Interviewer: What is the target?

Designer: A Dabb family protein from a Candidatus Manganitrophaceae bacterium, possibly just one domain of it. The site is a mostly helical surface with an adjoining loop.

Interviewer: The binder is a nanobody, and both chains are numbered sequentially, without an antibody numbering scheme.

Target: MLKHIVIWQLKEAVEDRSYSENAHVLRETLESLVGKIPGLLKIEVGFDENAKDPDVVLYSELESWEALSVYKEHPDHQAVIPLVKTLCTARRVVDYEV

Starting nanobody: QVQLQESGGGLVQAGGSLRLSCAASGRTSIVLVIGWFRQAPGKEREFVATVRLKSGDAVYADFVKGRFTLSRDNAKNMVYLQMNSLKPEDTAVYYCGANLLRELTDNEATYIYWGQGTQVTVSS

Structure prediction before any mutation:
Amino acid sequence: MLKHIVIWQLKEAVEDRSYSENAHVLRETLESLVGKIPGLLKIEVGFDENAKDPDVVLYSELESWEALSVYKEHPDHQAVIPLVKTLCTARRVVDYEV
Amino acid sequence: QVQLQESGGGLVQAGGSLRLSCAASGRTSIVLVIGWFRQAPGKEREFVATVRLKSGDAVYADFVKGRFTLSRDNAKNMVYLQMNSLKPEDTAVYYCGANLLRELTDNEATYIYWGQGTQVTVSS
């Protein structure tokens, strides 16, 4: 099992929405990928709802390194990349097996 | 989540008119653009028209310019596609898609949520 963890900072006031609104947009969009992509076992998008400008974390579980490659190239994942690039900056990624 | 449902399709004679509806439900406040695409049998899905919900600004494909008009009722979370002077070549399944960014684009990949489609059949 592979853990794929991504952290972003939200950009200020993008698309005339607040940080909180844009964090919820990311959660809904990214969590909808579960069940659409082979080998993607879990997605959870988290942020501190009490913070004004929270960082956003994607926590995901994949079957394997091969499943991670499938995930990255999958059309449904590719479709959300413009949204993430528009709303977010300062991307950090950690990948590890357990 | 956002759910979209098309309606208003059917059989019409050439030269006739139909009005398609796209009803949005769920977390509709995050939807900024609604677009219409169509797919005829054996063809790729092609862009028809798209509208920015807040401003009403719209873009139309060249082949439907002057015949189709977008409108919206934001209080009801509805977008309408008025189709006039219909031709047999307009026969297709029509889909509405939702974009969470405000760009008015003809690229179907940028539309994240889709309806199930409504059949439009134009007889000669």

What lines the site?

Designer: The target's loop carries charged E15, D16 and R17. Its helices offer hydrophobic V25, L83 and L87 alongside polar H24, E28, T29 and T86. All structures and outcomes here are computed predictions, with nothing measured experimentally.

Interviewer: The first nanobody mutation is L100F, in CDR3. What does the leucine do?

Designer: It touches the target's L83 and makes a backbone hydrogen bond with R17. With phenylalanine, the modelled interaction gets much stronger. The ring keeps those contacts and reaches the target's V25 and E28, probably covering more of the helical surface. This becomes the best design so far, the base for what follows.

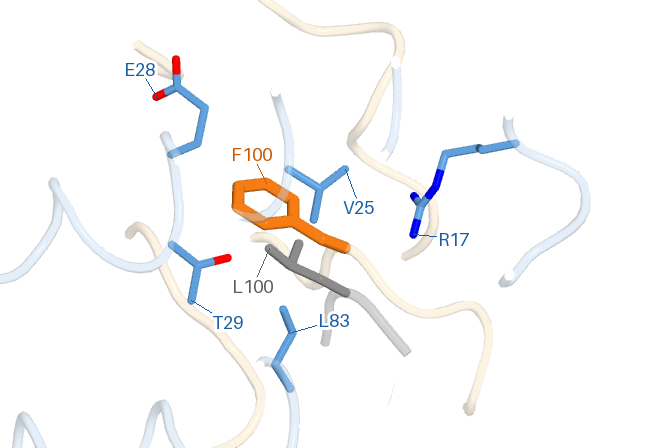
L100F near the target's R17, V25, E28 and L83, with the old side chain gray, the new one orange and target residues blue. Throughout, dashed lines are the polar contacts of just the one model drawn; the text follows the consensus of the predictions, so the two can differ.

Interviewer: What about F100L/L101W/E108P, all in CDR3?

Designer: Besides F100, this replaces L101, which touches the target's E15, L83 and T86, and E108, which has no consistent contact. The variant scores far below the best design so far and cannot be placed reliably on the target. Losing the F100 ring may contribute, but the mutations are not separated here.

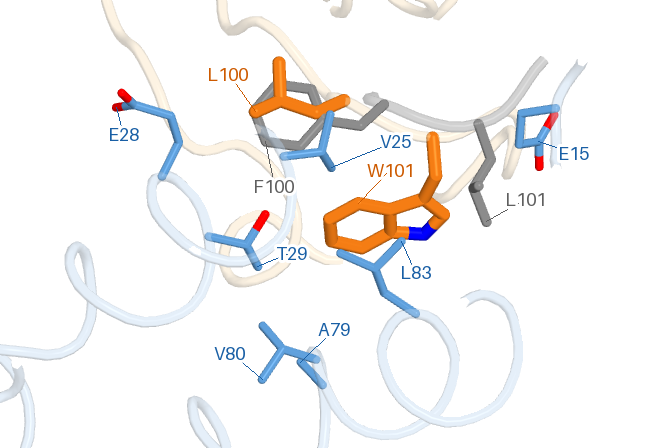
F100L and L101W with the target's E15, V25, E28 and L83.

Interviewer: And L101F alone, changing that leucine against the target's E15, L83 and T86?

Designer: The calculation strongly disfavors it. F101 keeps L83 and T86 but loses E15, while the binder's F100 loses E28 and L83, and its I30 loses E28. In these surroundings, the larger ring seems to displace its neighbors.

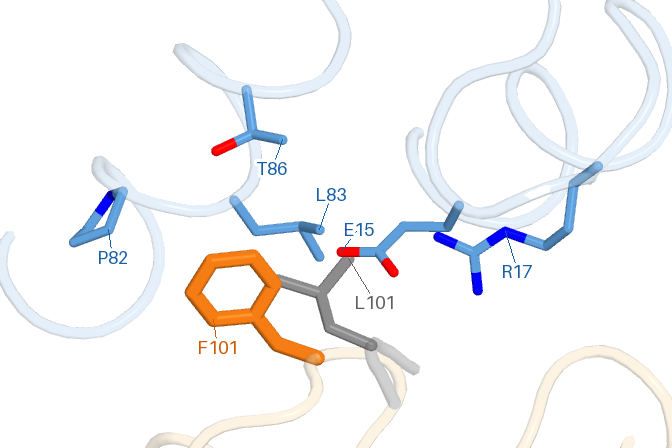
L101F with the target's E15, L83 and T86.

Interviewer: Over in CDR1, what does R27Y do?

Designer: R27 now rests against the target's H24 and hydrogen-bonds to it. The variant scores about level with the best design so far. Tyrosine keeps the contact without the hydrogen bond, and the binder's V2 gains a backbone hydrogen bond with the target's E28, perhaps an even trade. R27 stays for now.

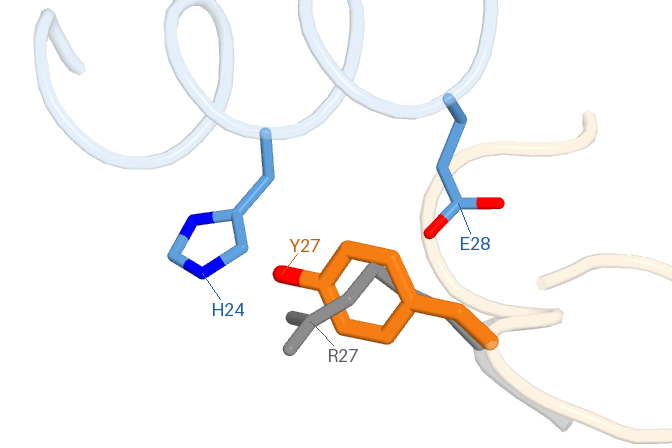
R27Y with the target's H24 and E28.

Interviewer: I30V, also in CDR1, removes one carbon. What does the isoleucine touch?

Designer: The target's V25 and E28. The valine variant is expected to be a much weaker binder, and its position on the target becomes uncertain. Isoleucine's extra reach may be needed to meet the helix.

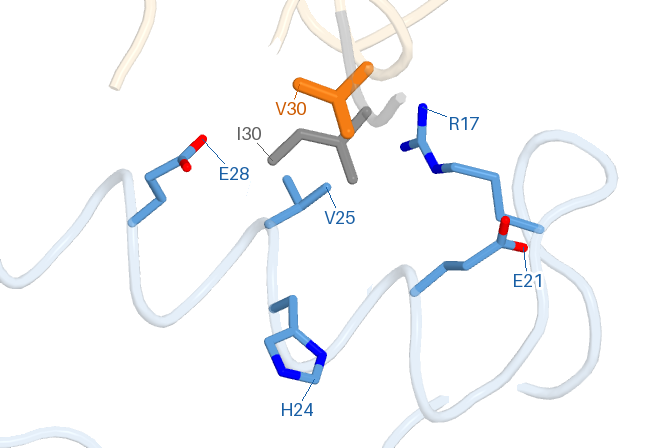
I30V with the target's R17, E21, V25 and E28.

Interviewer: Next is R27Y/L101F/Y113S. What is being replaced?

Designer: R27 bonds to the target's H24, and L101 touches E15, L83 and T86. Y113, in CDR3, lies against the target's E28 and S32, hydrogen-bonding to E28, including its backbone. This variant scores far above the best design so far and takes its place. Y27 touches and hydrogen-bonds to H24. F101 keeps the leucine's partners and adds hydrophobic V25 and L87, while S113 only grazes E28. The binder's I30 trades E28 for E21, and F100 lets go of L83.

Interviewer: How does that fit with L101F alone?

Designer: Its effect evidently depends on context. Removing the bulky Y113 may let CDR3 settle so that both phenylalanines fit. But Y113S is not seen alone, so the credit belongs to the combination, and all three mutations carry forward.

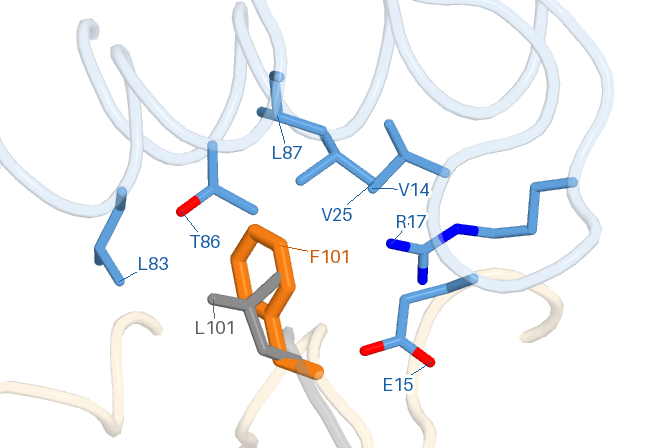
L101F with the target's E15, V25, L83, T86 and L87.

Interviewer: From that design, what about F100M?

Designer: F100 lies against the target's V25 and E28, its backbone bonded to R17. With methionine, the modelled interaction gets much weaker, and no dependable arrangement emerges. Methionine is hydrophobic too, but a flexible chain probably cannot replace a broad, rigid ring.

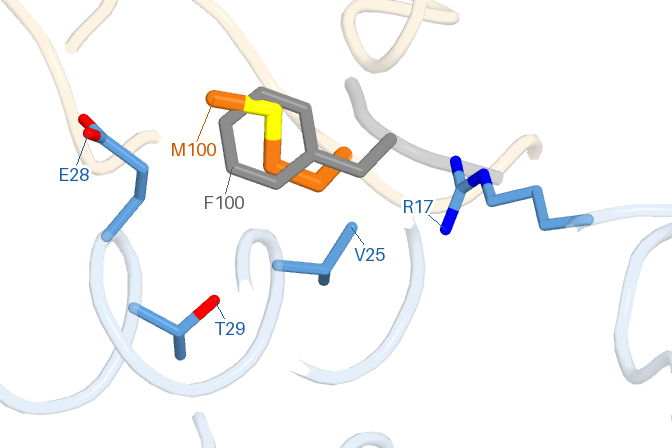
F100M with the target's R17, V25, E28 and T29.

Interviewer: How does I30N fare?

Designer: I30 now touches the target's E21 and V25, with a backbone hydrogen bond to R17. Asparagine is heavily disfavored by the calculation, which leaves the docking unresolved. A short polar side chain likely suits V25 poorly; together with valine, this suggests both length and hydrophobicity matter.

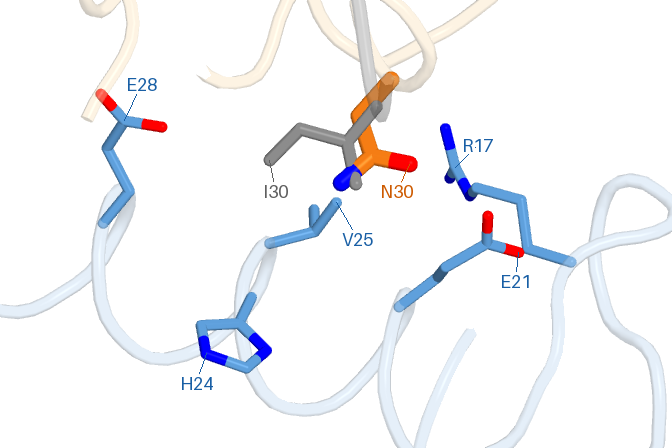
I30N with the target's R17, E21 and V25.

Interviewer: Then L32M/F100L/S113M?

Designer: The binder's L32, in CDR1, touches the target's E15, F100 covers V25 and E28, and S113 skims E28. The result is expected to be a far weaker binder, with no trustworthy placement. The lost ring is again a suspect, though either methionine could contribute.

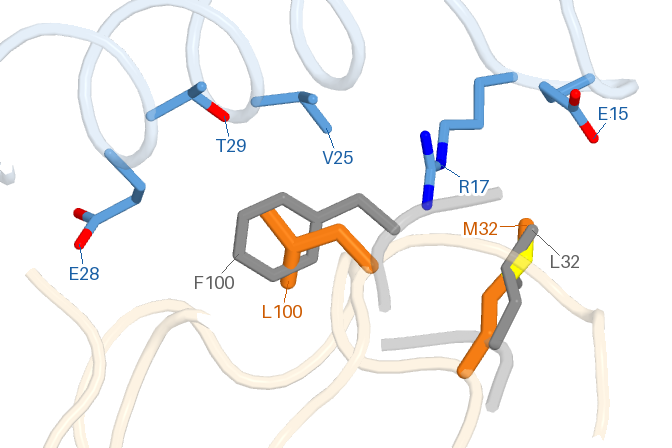
F100L and L32M with the target's E15, R17, V25 and E28.

Interviewer: What happens with Y27L/L32F/R102K?

Designer: Y27 bonds to the target's H24, and L32 touches E15. R102, in CDR3, forms salt bridges with the target's E15 and D16, plus a backbone hydrogen bond with E15. The variant scores far below the best design so far. L27 touches H24 without a hydrogen bond, and F32 adds R17. K102 still touches E15 but bridges only to D16. The binder's F101 also loses V25, and I112 loses L83. The lost polar bonds plausibly matter, but no single mutation can be blamed.

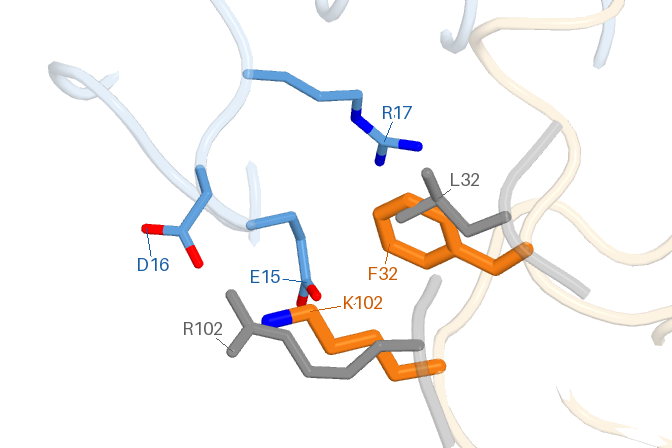
R102K and L32F with the target's E15, D16 and R17.

Interviewer: Y27K replaces the ring that touches and bonds to the target's H24. What follows?

Designer: The modelled interaction gets much weaker. Lysine hardly reaches H24, and although the binder's A109 picks up the target's D76, F101 loses V25 and L87. The tyrosine may help hold the whole nanobody at an angle that seats CDR3.

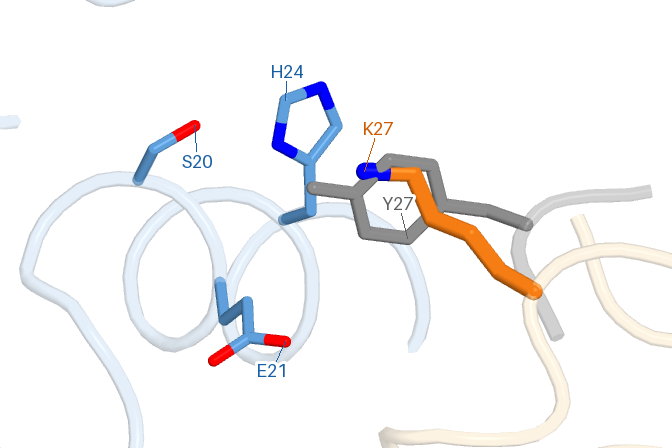
Y27K with the target's S20, E21 and H24.

Interviewer: And I112G, in CDR3?

Designer: I112 sits against the target's T29 and L83. The calculation disfavors glycine by a wide margin. Only faint contact with the target's E28 and S32 remains. Removing the side chain probably uncovers hydrophobic surface and may loosen the loop.

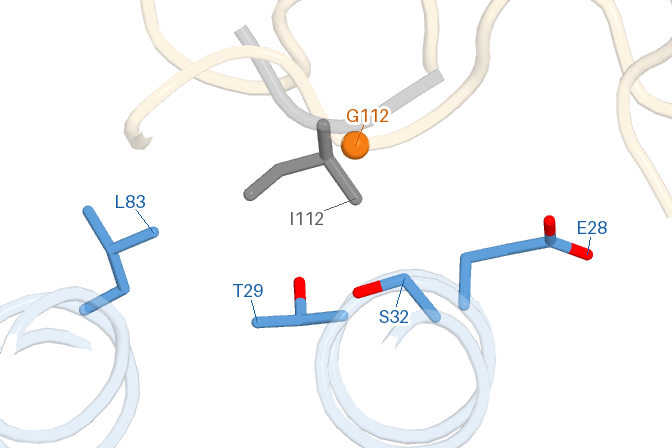
I112G with the target's E28, T29, S32 and L83.

Interviewer: What about I30K/F101N/I112T?

Designer: I30 touches the target's E21 and V25, F101 spans E15, V25, L83, T86 and L87, and I112 meets T29 and L83. This variant is expected to be a much weaker binder, and the model cannot settle where it sits. Polar replacements likely leave the hydrophobic patch without partners, though their individual shares are unknown.

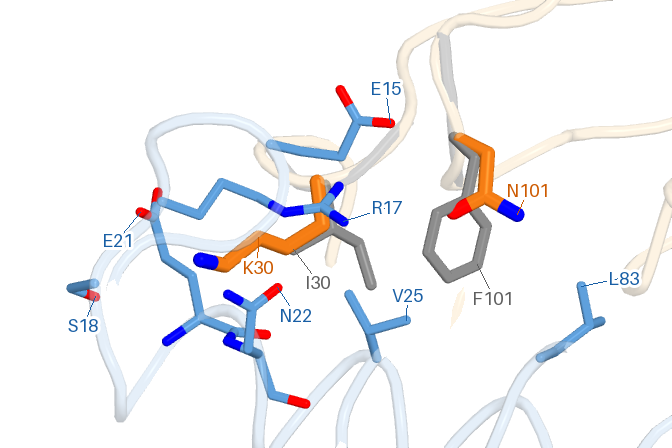
F101N and I30K, laid onto the earlier design's pose, with the target's E15, R17, V25 and L83.

Interviewer: Now F100L alone, replacing the ring against the target's V25 and E28.

Designer: It scores far below the best design so far, with no reliable docking. That isolates the reversal as sufficient for a large predicted loss. Leucine has a place in the starting complex but does not reach V25 or E28 there, so the ring's coverage seems to be the difference.

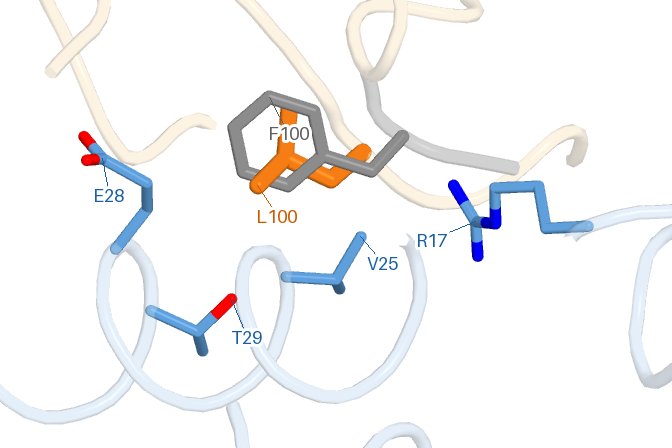
F100L with the target's R17, V25, E28 and T29.

Interviewer: What does R102Y do?

Designer: It replaces the arginine paired with the target's acidic E15 and D16. The modelled interaction becomes far weaker. Tyrosine still touches E15, but the salt bridges and backbone hydrogen bond vanish, and the binder's F101 loses E15 and V25. This loop apparently needs a positive partner, which may also steady F101.

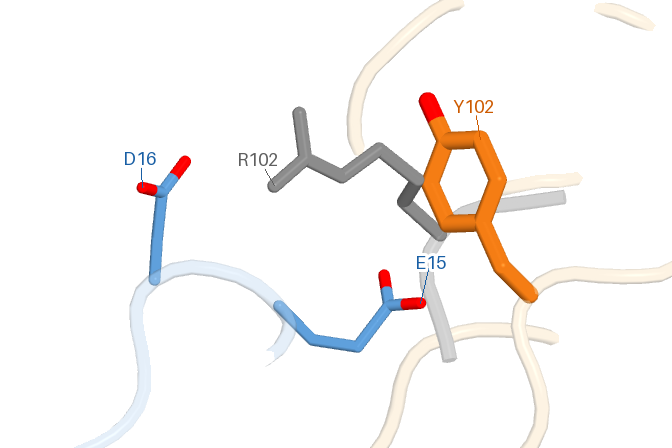
R102Y with the target's E15 and D16.

Interviewer: And Y27Q, again changing the partner of the target's H24?

Designer: It is strongly disfavored by the calculation. Glutamine touches H24 without a hydrogen bond. The binder's I112 and S113 gain contact with the target's E28, and A109 with D76, but Q1 loses its backbone bond to E28, and F101 loses V25 and L87. As with lysine, the cost may lie in unseating F101. Arginine matches tyrosine earlier, but with leucine at 101.

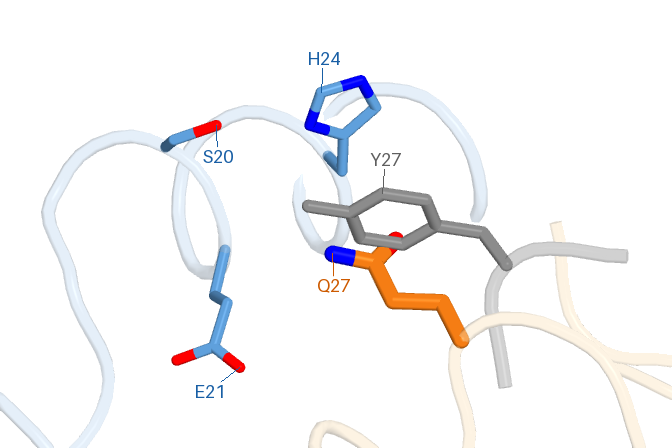
Y27Q with the target's S20, E21 and H24.

Interviewer: How about Y27R/F100L/F101W?

Designer: That changes the rings facing the target's H24, its V25 and E28, and the patch around L83 and L87. A much weaker binder is expected, and its placement is uncertain. F100L alone is enough for such a loss, so this says little about arginine or tryptophan.

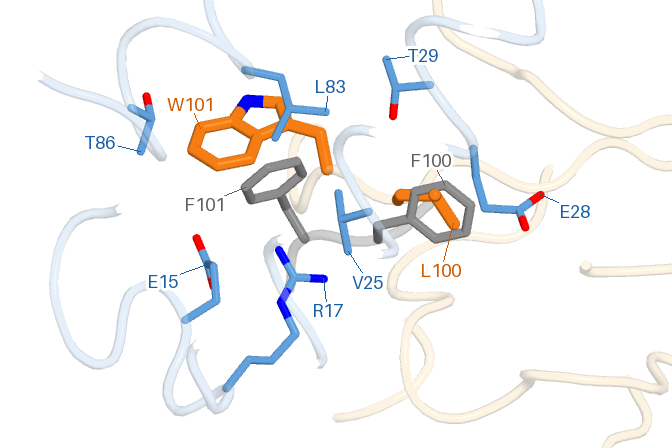
F101W and F100L with the target's E15, V25, E28, L83 and T86.

Interviewer: What about A109L, in CDR3?

Designer: A109 just brushes the target's A79. With leucine, the modelled interaction gets weaker. L109 makes fuller contact with A79, but the binder's I112 loses the target's L83. Extra bulk at the edge may pull a more useful contact apart.

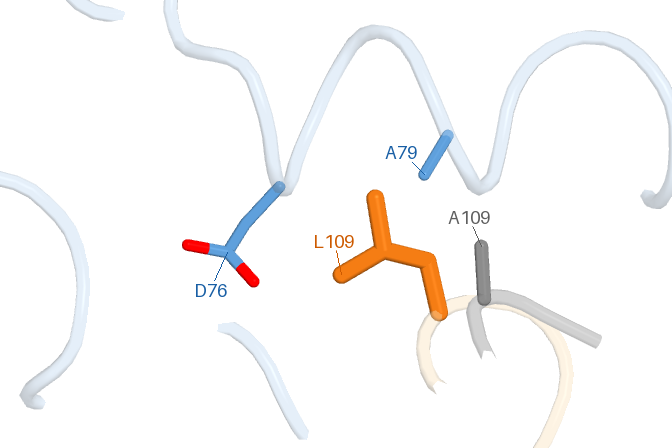
A109L with the target's D76 and A79.

Interviewer: And N99R, also in CDR3?

Designer: N99 has no lasting contact with the target. The variant scores above the best design so far and replaces it. Arginine has no lasting contact either, so contacts do not explain the gain. An effect on loop shape, or attraction to the acidic site, is only a guess.

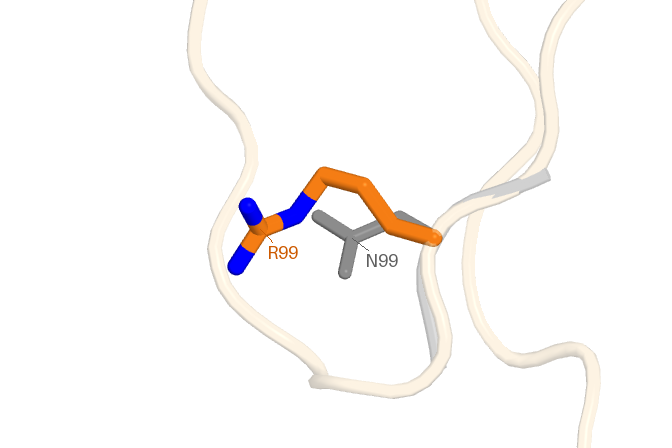
N99R, with no target residue close enough to be drawn.

Interviewer: Which design is best overall?

Designer: That one, carrying R27Y/N99R/L100F/L101F/Y113S. It is expected to be a much stronger binder than the starting nanobody, and its interface is predicted with confidence.

Final nanobody: QVQLQESGGGLVQAGGSLRLSCAASGYTSIVLVIGWFRQAPGKEREFVATVRLKSGDAVYADFVKGRFTLSRDNAKNMVYLQMNSLKPEDTAVYYCGARFFRELTDNEATYISWGQGTQVTVSS

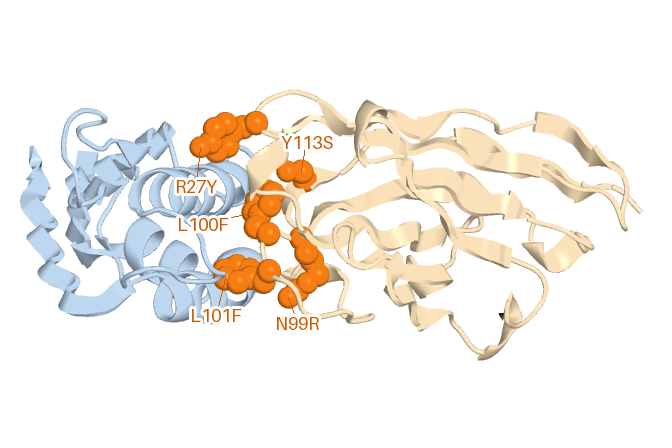
The whole final complex, with the target pale blue, the binder pale orange and side chains that differ from the start as orange spheres.

Interviewer: So what does this target want from a binder?

Designer: The predictions favor hydrophobic coverage of its helices, flanked by polar bonds. The binder's F100 covers the target's V25 and E28, and F101 reaches across V25, L83, T86 and L87, though that ring is favored only in the combination with Y27 and S113. Isoleucines suit binder positions 30, against E21 and V25, and 112, against T29 and L83.

Around these, the predictions favor arginine at 102 for the target's E15 and D16, with L32 also touching E15, and tyrosine at 27 for H24. Backbone hydrogen bonds link the binder's I30 and F100 to R17, and its Q1 and V2 to E28. Arginine at 99 is favored without a clear reason.

They disfavor leucine or methionine at 100, shorter or polar side chains at 30, glycine at 112, uncharged tyrosine at 102, lysine or glutamine at 27, and leucine's added bulk at 109. A new contact may not pay if it unseats those on the central hydrophobic patch.